Designing a nanobody against a DUF4404 protein

The binder covers a helical surface near the C-terminal end of the target, a DUF4404 domain-containing protein from Verrucomicrobiota. Every structure here comes from a model, and every effect on binding is a prediction from scoring it, not a measurement.

Target sequence: MIEDRIQQIEARLKESARIPGPAREELLSLLAALKAEVGTLDRKHEEDARSIAGFVDASAHEATRAEKQPKLAEAALNGLTASVESFEASHPKLAEVVNQIAVRLSNMGL

Starting nanobody: DVQLVESGGGLVHPGGSLRLSCAASGRDSDIVAMGWFRQAPGKDREFVAAILTIVRSTYYADSVQGRFTISRDNDKNSVYLQMNSLKPEDTAVYYCAALTYFSWDTGTIEVAYWGRGTQVTVSS

Predicted complex (target, then binder):
């Protein structure tokens, strides 16, 4: 389920003409890592994982749209940051992956 | 490019405290974490602490866990290392670092920029 949402984000990135090839490949690699980390989470974390996937989706959308909306991009990245706060101590690899995704998306979308 | 300038080093008695500061200037969009390393005489430079740039997770070497705290102030573009309960073994030159890769699980770290270092001496 959550993995399916990540796959949909991957598909949109593959089809986007607005992402330079090297940045696309790096984001796809990071999304694959995110999918793997989310897949190892206990079911008790399902709602939190849905929030992570939702904010990654929103951040990717704002980073790849033709007409940039800086306030929406900022809000999406802030939401992504907040979504991993409960995982920082217990799931350091997940936090690392989300941080890298956020860095790359921020570089693209402001 | 990024320039890093450390300050706050000095001489302190065992059990004392110091706060190191690292002022960063410039930009590099590939930086994913900031960190502190240290090098004692005759030894290799070793990892001390790191903080991720967007998600604010912190990581510490076992030898400093519970005694040192890394933090950052985005408004001042600065990173800090609060060092408490200092021991003679903490004596080293401390380097601020900007990282392009950081993996706690594997211990793999890629440093793009180093500061020039600040001396910390813990001695009676």

Numbering runs sequentially along each chain, with no antibody scheme. Mutated residues always belong to the binder, and the residues they touch belong to the target. Each mutant is made from, and compared with, the parent, meaning the best design so far.

1. What follows from Ile54 to Gln, Tyr59 to Leu and Phe102 to Trp? Ile54 rests on the target's Ala102 and Val103, with a backbone hydrogen bond to Asn99. Tyr59 lies on Pro92 and bonds to its backbone, while Phe102 grazes Glu96 and Gln100. The calculation disfavors this mutant. Gln54 keeps the old contacts and Trp102 stays peripheral, but Leu59 loses hold of Pro92, the likeliest cost.

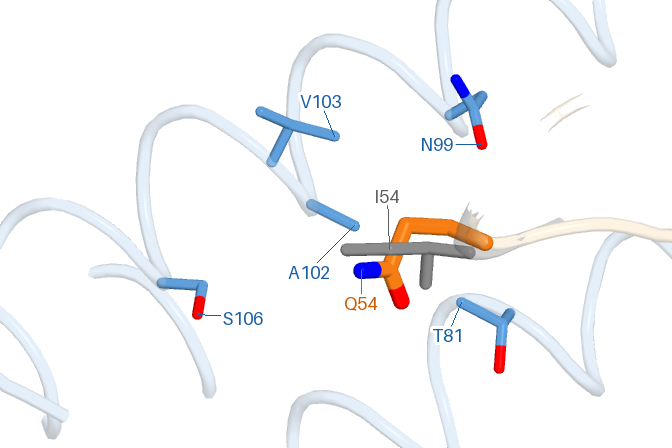
Ile54 to Gln beside the target's Asn99, Ala102 and Val103, with the old side chain gray, the new one orange and target residues blue. The close-ups each come from a single predicted structure, whose polar contacts are dashed; the text follows the consensus of the predictions, so the two can differ.

2. How do Val55 to Leu and Ser57 to Ile fare? In CDR2, Val55 sits against Val84, Glu88 and Asn99, bonding to Asn99 through its backbone, and Ser57 touches Glu88. The pair is predicted to be severely damaging. No reliable pose emerges; the larger side chains may crowd this patch.

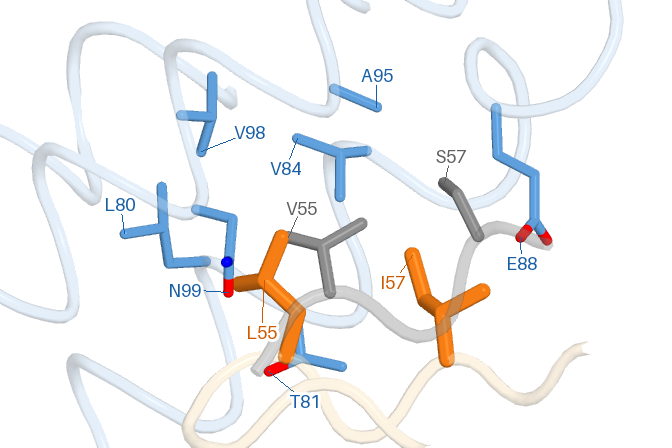
Val55 to Leu and Ser57 to Ile near the target's Val84, Glu88 and Asn99.

3. What about Ile31 to Thr and Val32 to Ile? In CDR1, Ile31 brushes Val103, while Val32 rests on it and makes a backbone bond to Asn99. These mutations are predicted to be tolerated, without a gain, so the parent stays. Both keep their contacts, suggesting some room for modest substitutions.

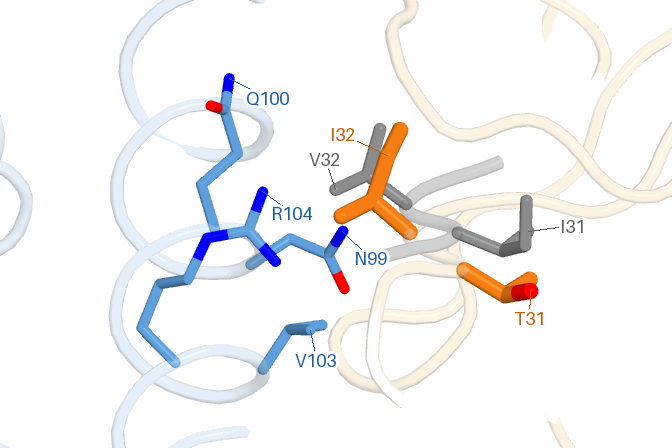
Ile31 to Thr and Val32 to Ile near the target's Asn99 and Val103.

4. What comes of Leu52 to Trp, Val55 to Gln and Ser103 to Asn? Leu52 lies against Glu96 and Asn99, Val55 against Val84, Glu88 and Asn99, and Ser103 skims Lys93 and Glu96. This combination is strongly disfavored by the calculation. The model cannot place it with confidence. A bulky ring and a longer, polar side chain may fit poorly where aliphatic residues sat.

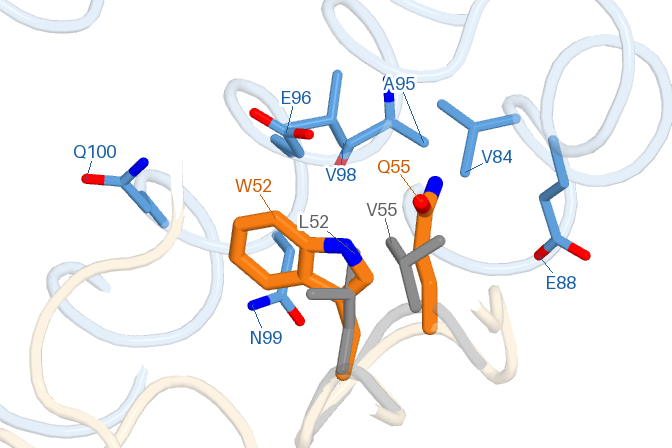
Leu52 to Trp and Val55 to Gln, overlaid on the parent's pose, near the target's Val84, Glu96 and Asn99.

5. Where do Arg56 to Tyr and Tyr59 to Val lead? Arg56 hardly reaches Glu88, whereas Tyr59 covers Pro92. The predicted effect is damaging, and the pose is uncertain. Aromatic rings stack well on proline, so losing the ring at 59 is a plausible cause, as in mutant 1.

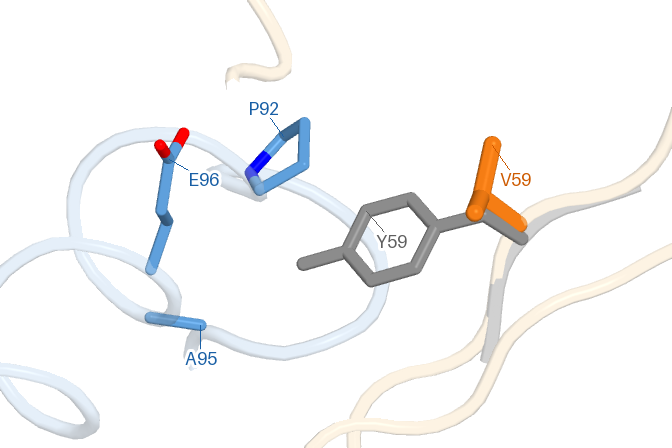
Tyr59 to Val beside the target's Pro92.

6. What happens with Ser29 to Asn, Asp30 to Thr and Asp105 to Ser? Ser29 touches Asn107 and bonds to it through the backbone. Asp30 grazes Arg104, and Asp105 grazes Lys93 and Glu96. The mutant is disfavored by the calculation. Its contacts are essentially unchanged and do not explain why.

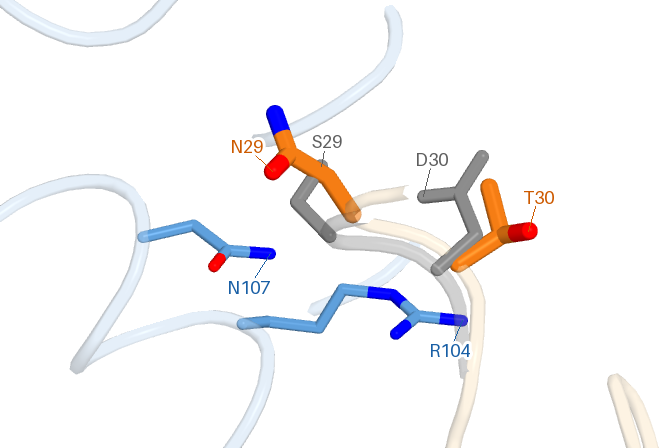
Ser29 to Asn and Asp30 to Thr near the target's Arg104 and Asn107.

7. How does the interface respond to Leu52 to Ile and Ser57 to Ala? Leu52 meets Glu96 and Asn99, and Ser57 meets Glu88. Though chemically modest, the mutations are predicted to be highly damaging, leaving no dependable pose. Isoleucine branches closer to the backbone, and alanine lacks a hydroxyl to offer Glu88; either could matter.

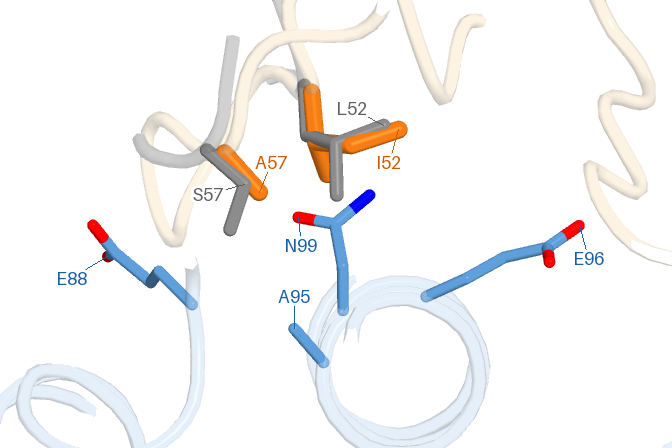
Leu52 to Ile and Ser57 to Ala near the target's Glu88, Glu96 and Asn99.

8. What do Ser57 to Lys and Trp104 to Asn do? Ser57 adjoins Glu88, and Trp104, in CDR3, makes a backbone bond to Glu96. The calculation disfavors the pair and finds no convincing pose. Lysine complements glutamate in charge but may be too long here, and the lost tryptophan ring could also contribute.

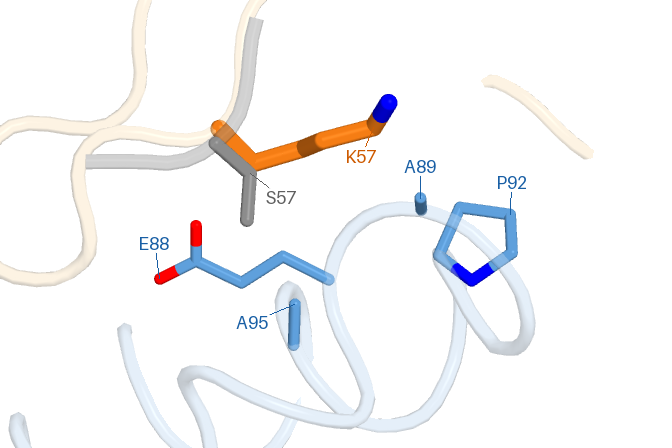
Ser57 to Lys near the target's Glu88 and Pro92.

9. What is the effect of Thr53 to Ile and Arg56 to Ala? Thr53 only skims Asn99 and Val103, as Arg56 does Glu88. Both together are predicted to be tolerated but about neutral, and the parent is kept. Ile53 now rests on Val103, and the arginine's charge appears dispensable.

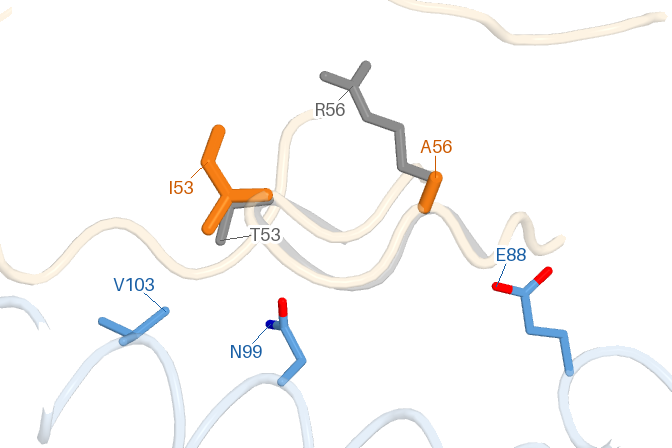
Thr53 to Ile and Arg56 to Ala near the target's Glu88, Asn99 and Val103.

10. How do Leu52 to Val and Ser57 to Asn compare? The old residues contact Glu96 and Asn99, and Glu88, respectively. A heavily damaging effect is predicted, with no trustworthy pose. Valine may fall short and asparagine may be too large, but as in mutant 7 the two positions cannot be separated.

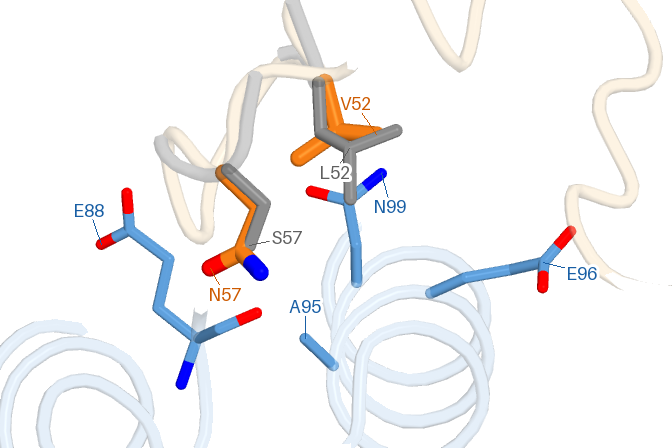
Leu52 to Val and Ser57 to Asn near the target's Glu88, Glu96 and Asn99.

11. What results from Val55 to Ala and Tyr59 to Ser? Val55 nestles among Val84, Glu88 and Asn99, and Tyr59 lies over Pro92. The calculation strongly disfavors this mutant and cannot settle on a pose. Shrinking both residues probably removes too much nonpolar packing.

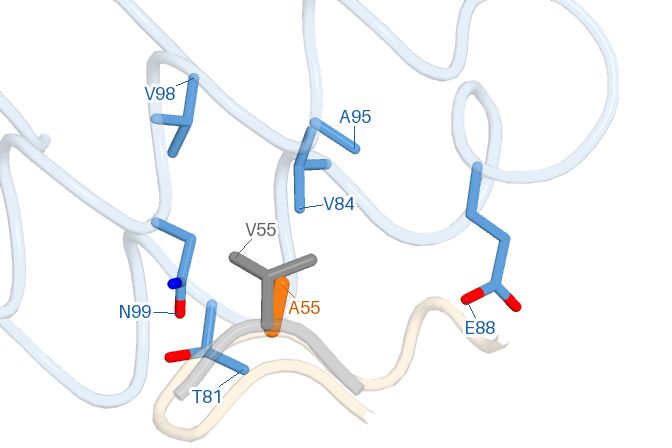
Val55 to Ala near the target's Val84, Glu88 and Asn99.

12. What about Arg56 to Gly and Tyr101 to Thr? Arg56 brushes Glu88, and Tyr101 has no lasting partner. The pair is predicted to be advantageous and becomes the parent. Neither new residue holds the target, but the binder's Leu52 gains Ala95, while the backbones of Ser29 and Ile54 bond to the target's Arg104 and Thr81, respectively. The benefit seems indirect, perhaps because glycine lets CDR2 settle differently, though Thr101 may contribute.

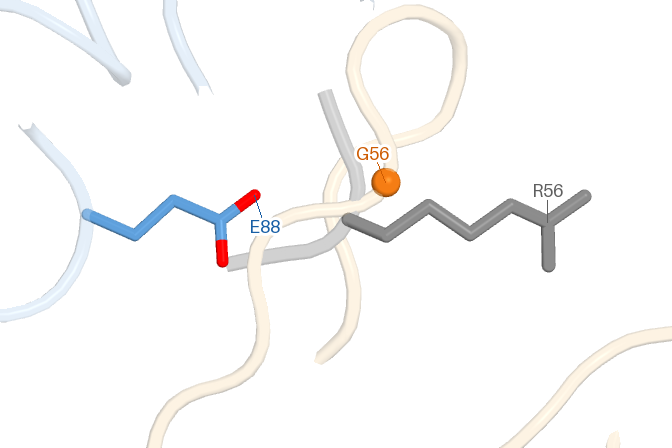
Arg56 to Gly beside the target's Glu88.

13. What follows from Asp30 to Ser and Trp104 to Tyr? Asp30 grazes the target's Arg104; in this parent, Trp104 touches Pro92 and bonds to Glu96. The mutations are predicted to be tolerated, with no clear gain, and are not kept. Ser30 loses contact and Tyr104 leaves Pro92, but the backbone bond to Glu96 survives, so another aromatic residue seems sufficient.

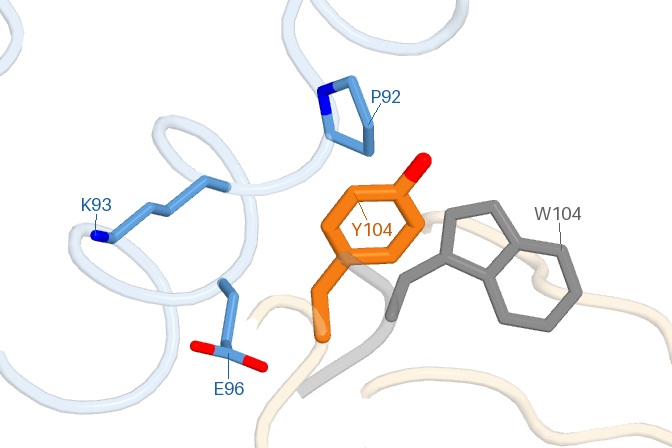
Trp104 to Tyr near the target's Pro92, Lys93 and Glu96.

14. How do Ile31 to Trp, Val32 to Leu and Val55 to Thr fare? Ile31 skims Val103, and the backbones of Val32 and Val55 bond to Asn99. Val55 now also lies against Thr81, Val84 and Val98. This mutant is disfavored by the calculation. Leu32 adds packing on Gln100 and Val103, but Thr55 loses Thr81, and the binder's contacts from Leu52 to Ala95 and from Ser29 to Arg104 disappear. Threonine resembles valine in shape, yet its hydroxyl may suit this largely nonpolar site less well.

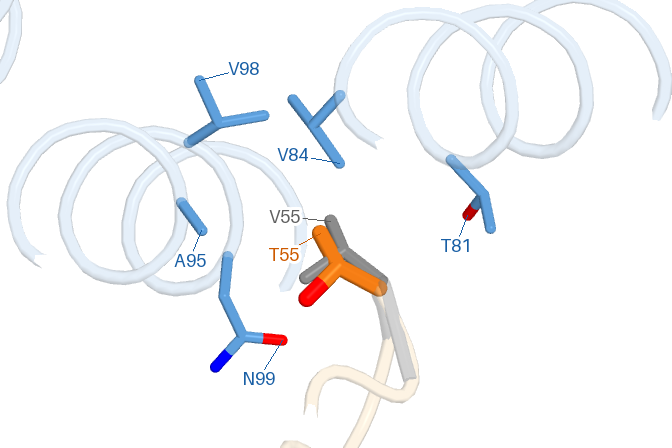
Val55 to Thr near the target's Thr81, Val84, Val98 and Asn99.

15. What comes of Ser29 to Pro, Ile31 to Thr and Thr53 to Trp? Ser29 touches Asn107 and makes backbone bonds to it and Arg104. Ile31 and Thr53 graze Val103, with Thr53 also near Asn99. The calculation favors this mutant, making it the parent. Pro29 keeps the backbone bonds, while Thr31 and Trp53 remain marginal. Elsewhere, the binder's Tyr59 loses its bond to Pro92, and Asp105 no longer sits close to the like charge of the target's Glu96. Proline may stiffen CDR1, but the contacts single out no cause.

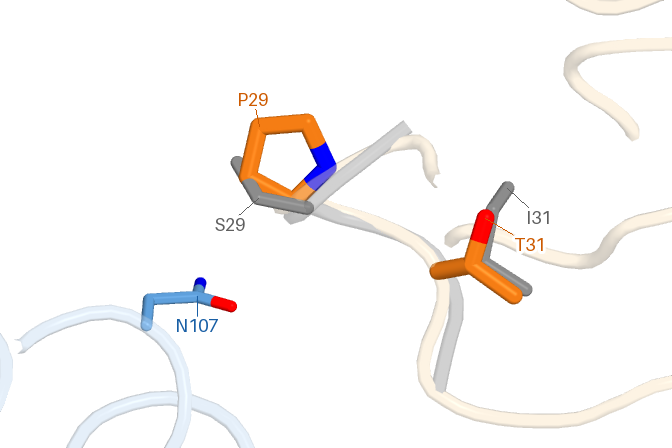
Ser29 to Pro and Ile31 to Thr, with the target's Asn107.

16. What happens with Leu52 to Arg, Ser103 to Thr and Asp105 to Tyr? Leu52 rests on Ala95, Glu96 and Asn99. Ser103 skims Glu96, and Asp105 skims Pro92, Lys93 and Glu96. The set is predicted to be very damaging. Thr103 and Tyr105 engage Glu96, and Tyr105 also meets Lys93, but Arg52 loses Ala95. The binder's Val55, Ser57 and Trp104 also give up contacts with Thr81, Glu88 and Pro92, respectively. Position 52 probably needs leucine's shape more than a charge opposite to that of Glu96.

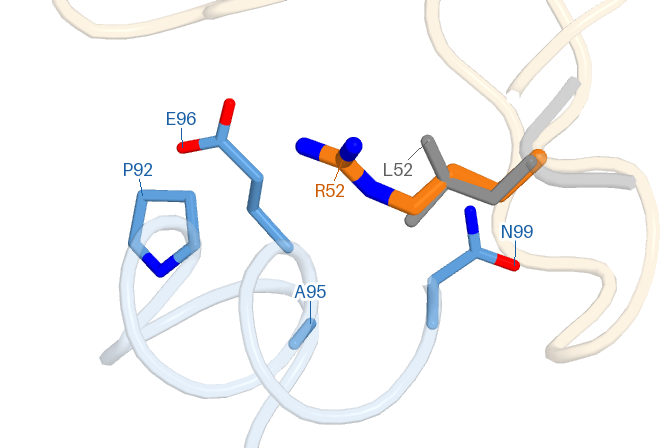
Leu52 to Arg near the target's Ala95, Glu96 and Asn99.

17. What do Ile54 to Met and Tyr59 to Phe do? Ile54 rests on Ala102 and Val103, with backbone bonds to Thr81 and Asn99, and Tyr59 lies on Pro92. The pair is predicted to be advantageous and is kept. Met54 trades the Thr81 bond for packing against that residue and retains the rest, perhaps helped by its flexible length. Phe59 still covers Pro92, suggesting that the ring matters more than the hydroxyl.

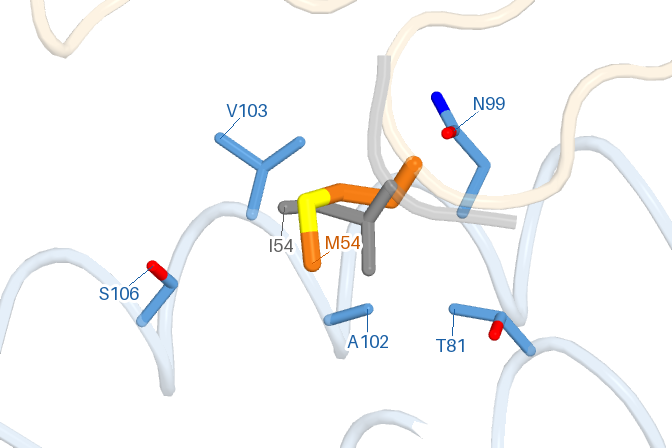
Ile54 to Met near the target's Thr81, Asn99, Ala102 and Val103.

Mutant 17 is the best design overall, strongly favored over the start by the calculation and confidently posed. It carries Ser29 to Pro, Ile31 to Thr, Thr53 to Trp, Ile54 to Met, Arg56 to Gly, Tyr59 to Phe and Tyr101 to Thr.

Final nanobody: DVQLVESGGGLVHPGGSLRLSCAASGRDPDTVAMGWFRQAPGKDREFVAAILWMVGSTFYADSVQGRFTISRDNDKNSVYLQMNSLKPEDTAVYYCAALTTFSWDTGTIEVAYWGRGTQVTVSS

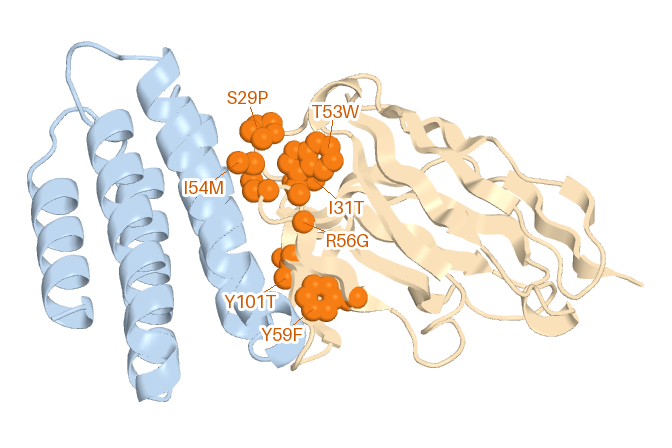
The final complex, with the target pale blue, the binder pale orange and side chains that differ from the start as orange spheres.

Since mutations always come in groups, single-position preferences remain inferences. The predictions favor an interface centered on CDR2, with the target's Asn99 bonded to the backbones of binder residues 32, 54 and 55. They favor leucine at 52 against Ala95 and Glu96, a flexible nonpolar residue at 54 over Ala102 and Val103, and valine at 55 against Val84 and Val98. Serine suits 57, bonding to Glu88, and an aromatic ring suits 59, over Pro92.

At the edges, the binder's Arg27, Pro29 and Asp30 hold the target's Arg104 and Asn107, with Asp30 forming a salt bridge to Arg104. An aromatic residue at binder position 104 keeps a backbone bond to Glu96, although Asp105 again lies near that like charge. The predictions leave room for change at 31, 53 and 56, and argue against replacing Leu52, Val55 or Ser57, or removing the ring at 59.